# A helical minibinder against an LXG domain

The surface this binder covers is a largely hydrophobic stretch of helices, interrupted by an aspartate, on an LXG domain-containing protein from Bacillota. The binder has 69 residues in two helices, and the second makes most of the contacts. Every structure and outcome here is a computer prediction, not a measurement.

Target sequence: MATDLVGNETLQKFIALLSDLNHECANAFASGKIEIFHEMNRTIREMYDIQHVGTEEAYTAIEDDAQTIYKNFNAIVAMLKSNENGSFDKATNEAVKKFLQNIFDADLRILAAYGLV

Starting binder: MSKKEEKEKMIEEEKENLKKIKKEIKELFKELEKSDDDDEDVWKIIIRILILLLMHLGIMFKIERIRKQ

Each variant is built on the incumbent, the best design so far, and compared with it. Replacements are always in the binder, and are carried forward only when a variant becomes the incumbent.

## Around the target's aspartate

Q: Is predicted binding diminished in the L53F, H56N variant?

A: Yes, greatly. In the binder's second helix, Phe53 meets target Ile103, Phe104 and Asp107, as leucine does. Asn56 keeps histidine's hydrogen bond to target Asp107 but packs less against it. Such similar contacts do not explain so large a drop.

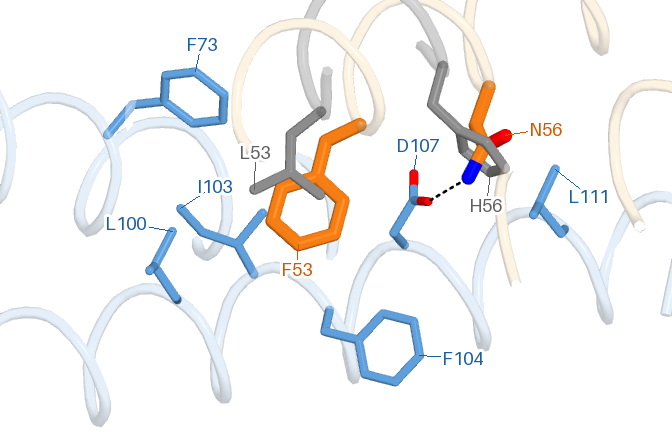
L53F and H56N near target Ile103, Phe104 and Asp107, with old side chains gray, new ones orange and target residues blue. These views use one predicted model apiece and draw its polar contacts as dashes; the text follows the consensus of the predictions, so the two can differ.

Q: If we introduced L54A, I63E and Q69E, should we expect the binder to improve?

A: No, expect a steep decline, with no reliable placement on the target. In the incumbent's second helix, Leu54 rests on target Phe73 and Ile63 on target Leu116, while the terminal Gln69 has no lasting partner. Shrinking one hydrophobic side chain and charging another may both do harm.

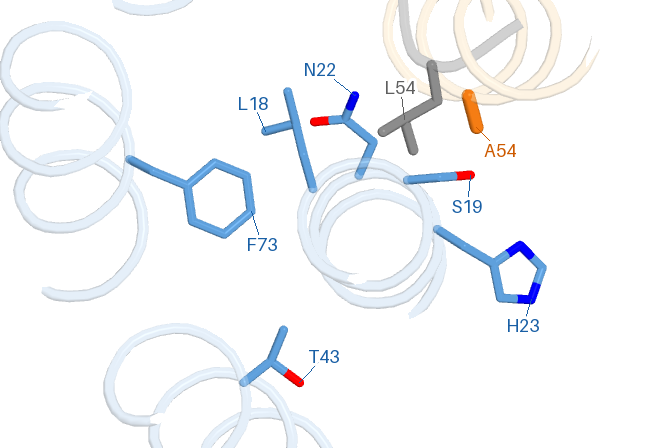
L54A with target Leu18, Asn22 and Phe73.

Q: Do D38N and M60Q reduce predicted binding?

A: No, they increase it, and this variant becomes the incumbent. Binder Asn38, in the connecting loop, only grazes the target, like the aspartate before it. In the second helix, Gln60 keeps methionine's contacts with target Ile110, Leu111 and Leu116, reaches Tyr114, and hydrogen-bonds to Asp107 and the Leu111 backbone. An amide plausibly suits this partly polar site, though neither replacement is tested alone.

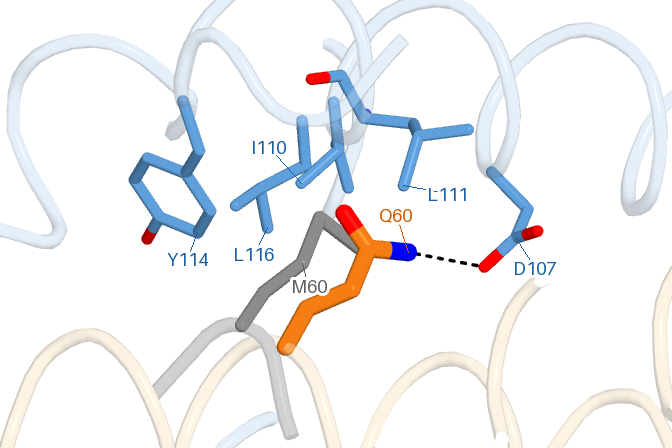
M60Q among target Asp107, Ile110, Leu111, Tyr114 and Leu116.

## The middle of the interface

Q: Is modelled binding diminished in the E24Q, F29L, L57S variant?

A: Yes, sharply, and no dependable pose emerges. On the incumbent's first helix, Glu24 has no regular partner, but Phe29 covers target Leu100, Gln101 and Phe104. On its second, Leu57 meets target Thr43, Met47 and Ile110. Losing the ring and substituting a small, polar serine probably weakens both patches.

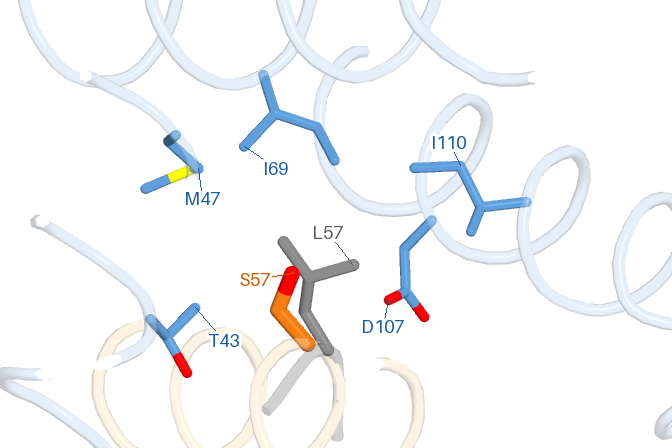
L57S, overlaid on the incumbent's pose, near target Thr43, Met47 and Ile110.

Q: With M55F, G58L and Q60Y, should we expect an improvement?

A: No, expect a large decline, with the binder shifting position. Along its second helix, Phe55 gives up methionine's contact with target Ile36 and merely brushes Asn22. Leu58 presses on target Leu18, Ser19 and Asn22, where glycine needs almost no room. Tyr60 lacks glutamine's hydrogen bonds. Crowding and lost bonds could both contribute.

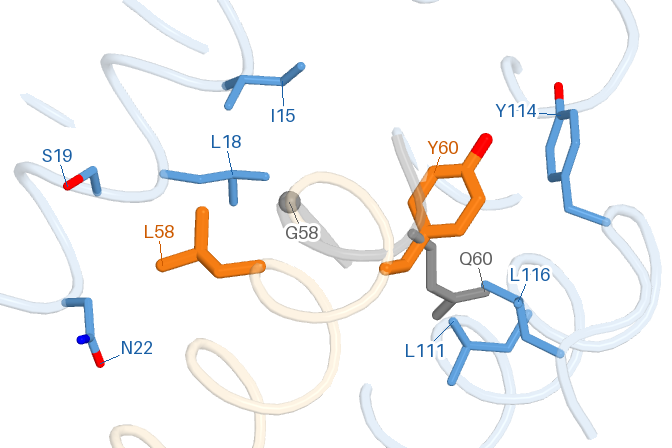
Q60Y and G58L with target Leu18, Asn22, Leu111 and Tyr114.

Q: Do E24L, N38H and H56L reduce computed binding?

A: Yes, greatly. Binder position 24 stays clear of the target, and loop position 38 still only skims it. Binder Leu56 touches target Phe104 and Leu111 but cannot hydrogen-bond to Asp107 as histidine does. The pose moves and binder Gln60 loses its bonds too, which may leave the aspartate short of polar partners.

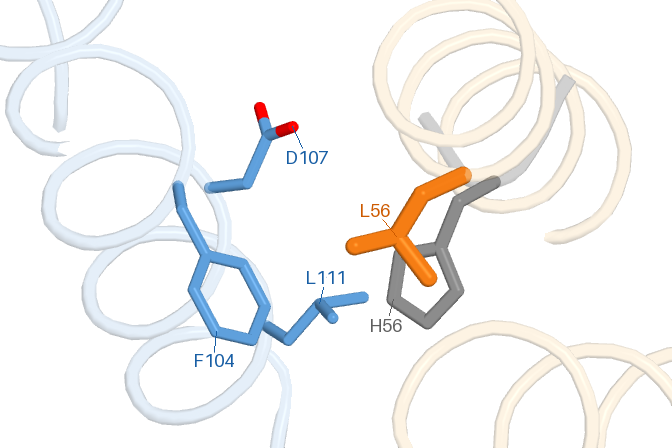
H56L beside target Phe104, Asp107 and Leu111.

Q: Is predicted binding diminished in the W43R, I51A, L54M variant?

A: No, it is enhanced, and this becomes the incumbent. All three lie in the binder's second helix. Tryptophan at 43 leans on target Leu80, Phe88 and Val96; arginine keeps Leu80 and hydrogen-bonds to the Leu80 and Asn83 backbone. Ala51 meets target Cys25 instead of Leu21 and Met40. Met54 holds target Met40 and Phe73, exchanging Leu18 and Ile44 for Leu21.

The pose shifts, bringing binder Ile47 onto target Ala28 and Phe37. A small alanine and a flexible methionine may let the helix settle, but the credit belongs to the set.

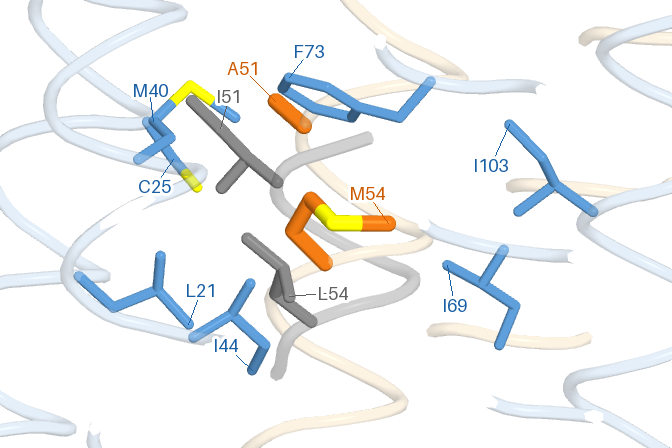
L54M and I51A near target Leu21, Cys25, Met40 and Phe73.

## Both ends of the second helix

Q: If we introduced I46L and Q60Y, should we expect the binder to improve?

A: No, expect a severe decline. Binder Leu46 retains isoleucine's contacts with target Phe88, Val96 and Leu100 and adds Lys97. Binder Tyr60 still touches target Leu111, Tyr114 and Leu116, but forfeits the hydrogen bonds to Asp107 and the nearby backbone. Binder Arg43 loses its bonds as well. Tyrosine, present in both declines involving position 60, is the likelier cause.

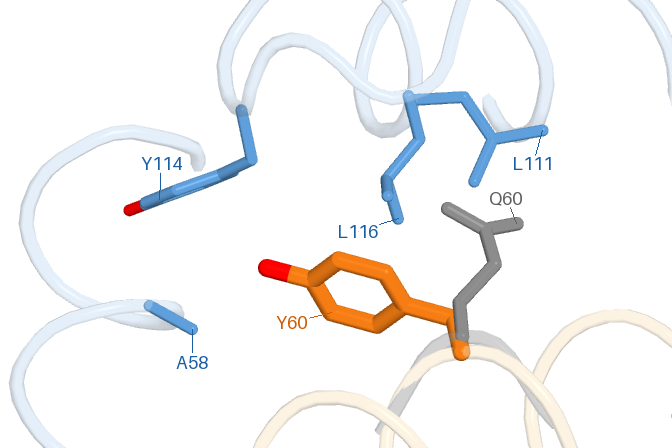
Q60Y near target Leu111, Tyr114 and Leu116, with the old binder overlaid on the new pose.

Q: Do V42H and F61K reduce predicted binding?

A: Yes, substantially. Binder His42 gains a hydrogen bond to target Asn93, which valine scarcely reaches. Binder Phe61 nestles among target Phe14, Ile44, Met47, Tyr48 and Tyr114; lysine keeps only Phe14 of these and bonds to Gln51. The new bonds apparently cannot compensate for vacating a hydrophobic pocket.

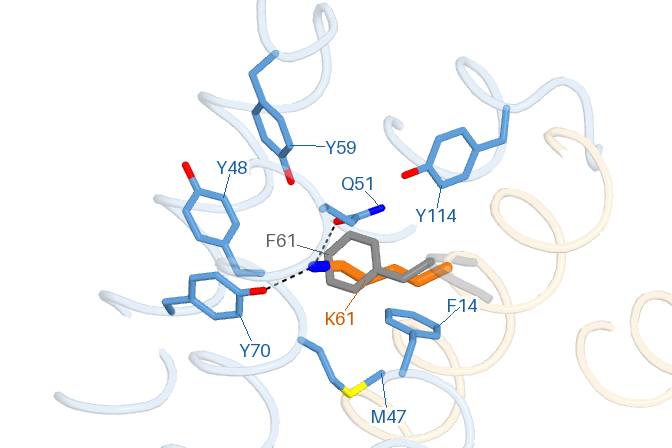
F61K with target Phe14, Met47, Tyr48, Gln51 and Tyr114.

Q: Is computed binding diminished in the R43D, I47M variant?

A: Yes, diminished. Binder Asp43 is short and cannot donate arginine's hydrogen bonds to the target Leu80 and Asn83 backbone. Binder Met47 keeps target Phe37 but trades Ala28 and Phe29 for Gly32. Either loss could matter.

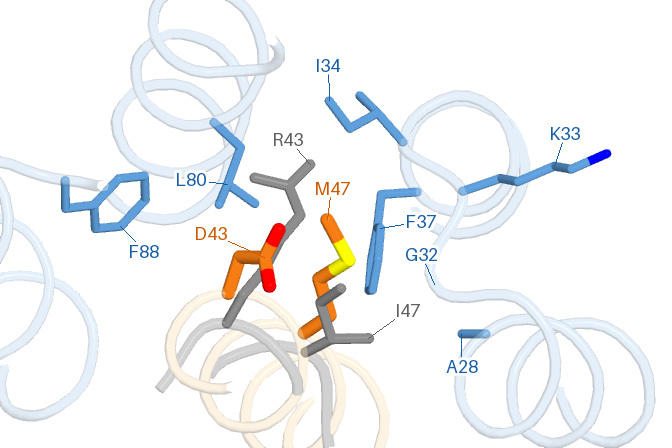
I47M and R43D near target Ala28, Gly32, Phe37 and Leu80.

Q: Should we expect L50I, F61L and R65N to improve the binder?

A: No, expect a decline. Binder Ile50 preserves leucine's contacts with target Phe37, Phe73, Ile76 and Leu100. Binder Leu61, smaller than phenylalanine, no longer reaches target Ile44 or Tyr114. Binder Asn65 keeps target Phe14 but loses arginine's hold on Thr10 and Leu11 and its bonds to the Ile50 and Val53 backbone. The shorter side chains probably cover this end less well.

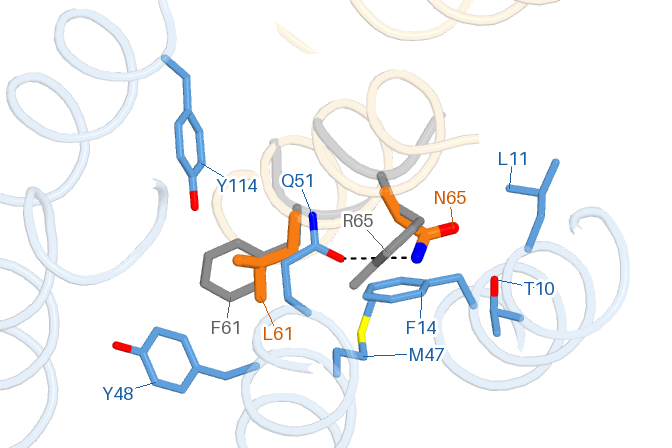
F61L and R65N with target Thr10, Leu11, Phe14 and Tyr114.

## The flanks and the core between them

Q: Do F29S, K44I and M55K reduce modelled binding?

A: Yes, they reduce it. Binder Ser29 hardly touches the patch that phenylalanine covers, and binder Lys22 and Lys26 come away from target Phe104. Second-helix position 44 remains peripheral. Binder Met55 spans target Leu18, Leu21, Asn22 and Cys25, whereas lysine keeps only Cys25, perhaps because its charge suits the leucines poorly.

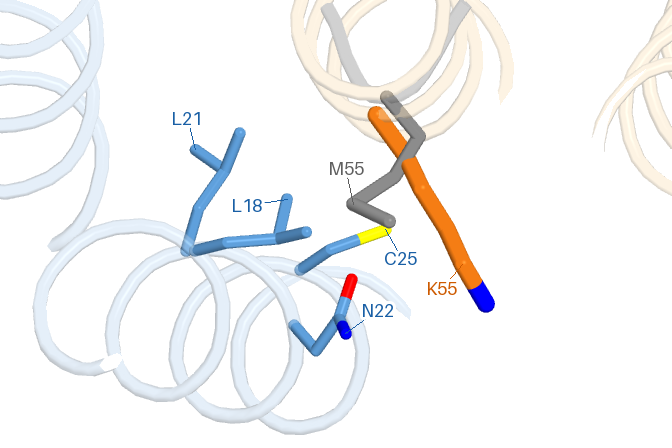
M55K beside target Leu18, Leu21, Asn22 and Cys25.

Q: Is predicted binding diminished in the K3E, M55L variant?

A: No, it is about the same, and the incumbent stays. Position 3, early in the binder's first helix, is away from the target with either charge. Binder Leu55 lets go of target Leu18 but retains Leu21, Asn22 and Cys25, so a similarly sized hydrophobic residue seems adequate.

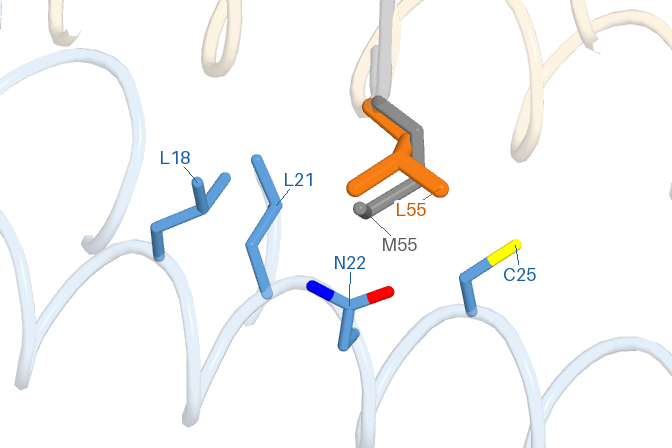
M55L beside target Leu18, Leu21, Asn22 and Cys25.

Q: If we introduced E33I and L57R, should we expect an improvement?

A: No, expect a steep decline and no trustworthy pose. The incumbent's Glu33, on the first helix, only brushes target Lys97, while its Leu57 now lies among target Ile44, Ile69 and Ile110. Burying a long, charged arginine among isoleucines is the more probable problem.

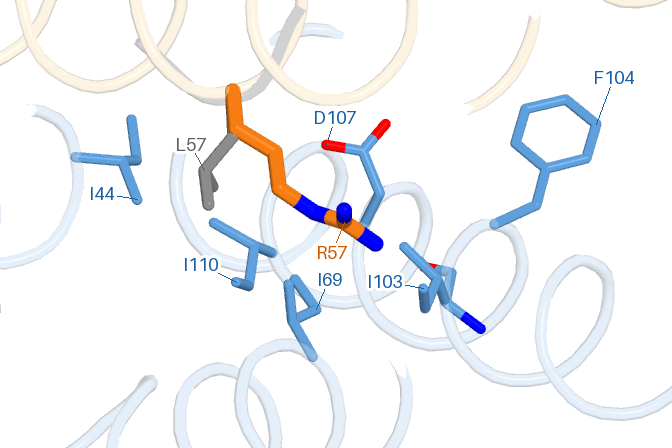
L57R, overlaid on the incumbent's pose, among target Ile44, Ile69 and Ile110.

Q: Do F29K, I47M and L57F reduce predicted binding?

A: Yes, greatly. Binder Lys29 loses target Leu100 and only skims Gln101 and Phe104. Binder Met47 again leaves target Ala28 and Phe29, reaching Gly32, Lys33 and Leu80. Binder Phe57 adds target Ala66 and Tyr70 to leucine's partners. Extra contact need not mean better fit: the ring may crowd the core, or the other losses may dominate.

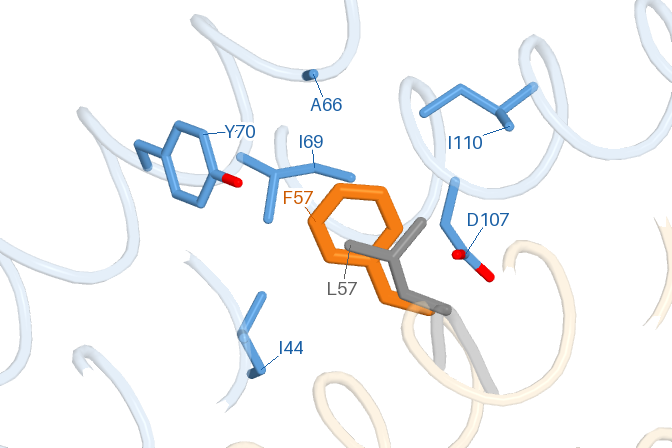
L57F with target Ile44, Ala66, Ile69, Tyr70 and Ile110.

Q: Is computed binding diminished in the R48Y, G58D, K68R variant?

A: Yes, severely. In the binder's second helix, Tyr48 meets target Ile36 rather than Phe29, and Arg68 loosens lysine's contact with target Thr55. Binder Gly58 sits near target Leu18, Leu21, Ile44 and Met47. Aspartate there forms a salt bridge with target Arg42 but also approaches Glu39 and Glu46, so repulsion and added bulk may outweigh the gain.

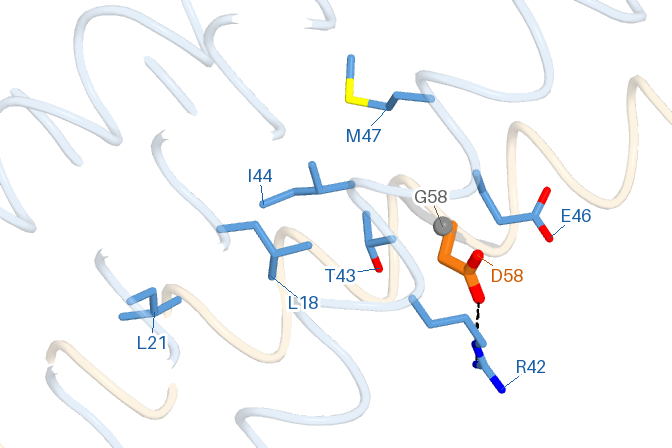
G58D near target Arg42, Thr43 and Glu46.

## The rim of the interface

Q: With F29D and E64I, should we expect the binder to improve?

A: No, expect a decline. Late in the second helix, binder Ile64 touches target Gln51 and Tyr114 just as glutamate does. Binder Asp29 keeps target Phe104 but loses Leu100 and Gln101, and binder Lys22 and Lys26 again leave Phe104. This points toward the missing ring.

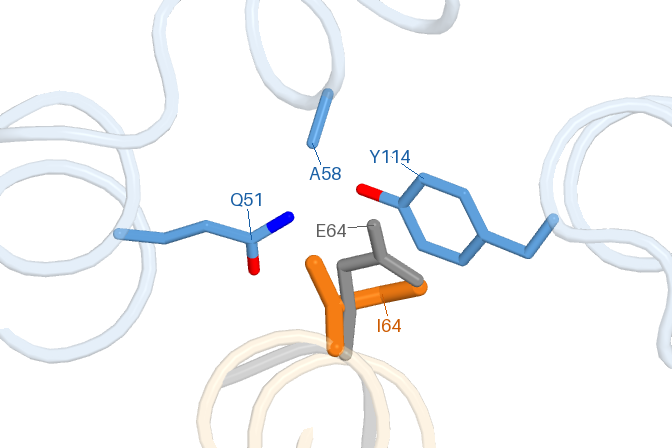
E64I near target Gln51 and Tyr114.

Q: Do L18I, A51R and Q60L reduce predicted binding?

A: Yes, sharply. First-helix Ile18 sits closer to target Leu111 and Leu116 than leucine does. However, binder Arg51 loses alanine's contact with target Cys25, and binder Leu60 cannot make glutamine's hydrogen bonds. The pose shifts, possibly to accommodate the new arginine, and binder Arg43 detaches from target Leu80 and Asn83.

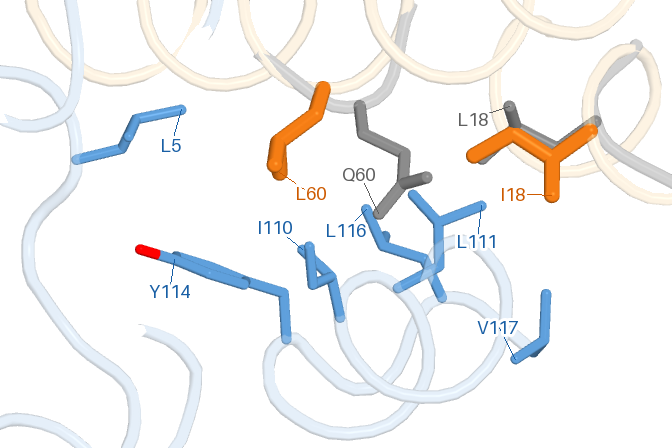
Q60L and L18I near target Leu111, Tyr114 and Leu116, with the old binder overlaid on the new pose.

Q: Is modelled binding diminished in the V42Y, F61Y, R65F variant?

A: No, it is essentially unchanged, and the incumbent stays. Binder Tyr42 extends beyond valine to lie against target Phe88 and Lys97 and bond to Asn93. Binder Tyr61 keeps all of phenylalanine's partners and adds target Gln51. Binder Phe65 still covers target Thr10, Leu11 and Phe14, without arginine's backbone bonds. Gains and losses may simply cancel.

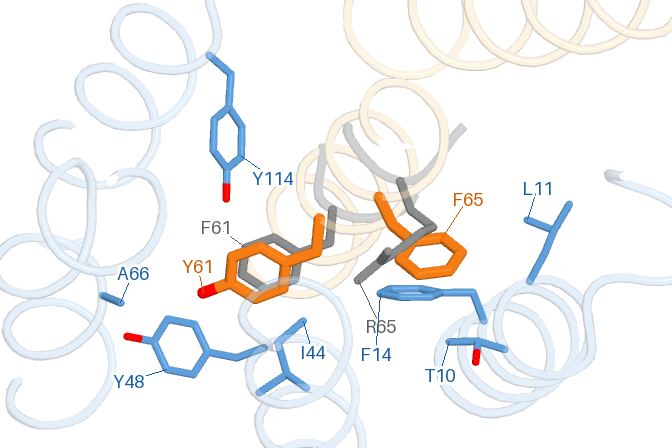
F61Y and R65F with target Thr10, Leu11, Phe14, Tyr48 and Tyr114.

## The whole interface

The best design carries D38N, M60Q, W43R, I51A and L54M. It is predicted to bind far better than the start, with a confidently modelled interface.

Final binder: MSKKEEKEKMIEEEKENLKKIKKEIKELFKELEKSDDNDEDVRKIIIRILALLMMHLGIQFKIERIRKQ

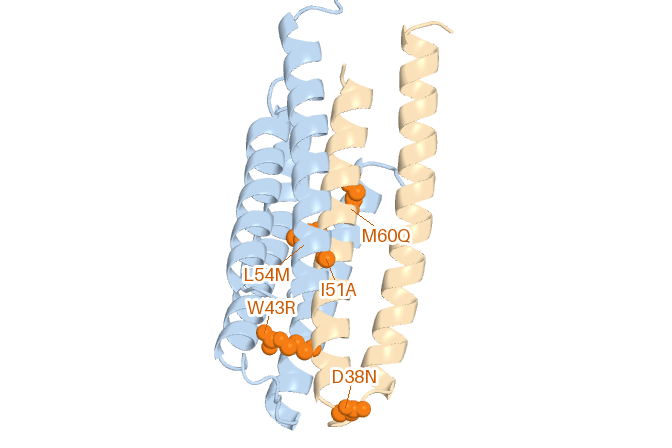
The final complex, with the target pale blue, the binder pale orange and side chains that differ from the start as orange spheres.

Because every variant combines replacements, preferences at single positions are inferences. The predictions favor a hydrophobic core along the binder's second helix, formed by Ile46, Ile47, Leu50, Leu53, Met54 and Leu57, with methionine or leucine at 55. They favor a ring at binder position 29 over target Leu100 and Phe104, and phenylalanine or tyrosine at 61 beside target Phe14, Tyr48 and Tyr114. Small residues appear to suit binder positions 51 and 58.

Around that core, the predictions favor well-placed hydrogen-bond donors: binder His56 and Gln60 for target Asp107, and binder Arg43 for the target backbone at Leu80 and Asn83. Binder position 65 seems to accept arginine or phenylalanine over target Leu11 and Phe14. The changes to avoid, by these predictions, are charges at binder positions 55, 57, 58 and 61, bulk at 51 and 58, loss of the ring at 29, and tyrosine or leucine in place of Gln60.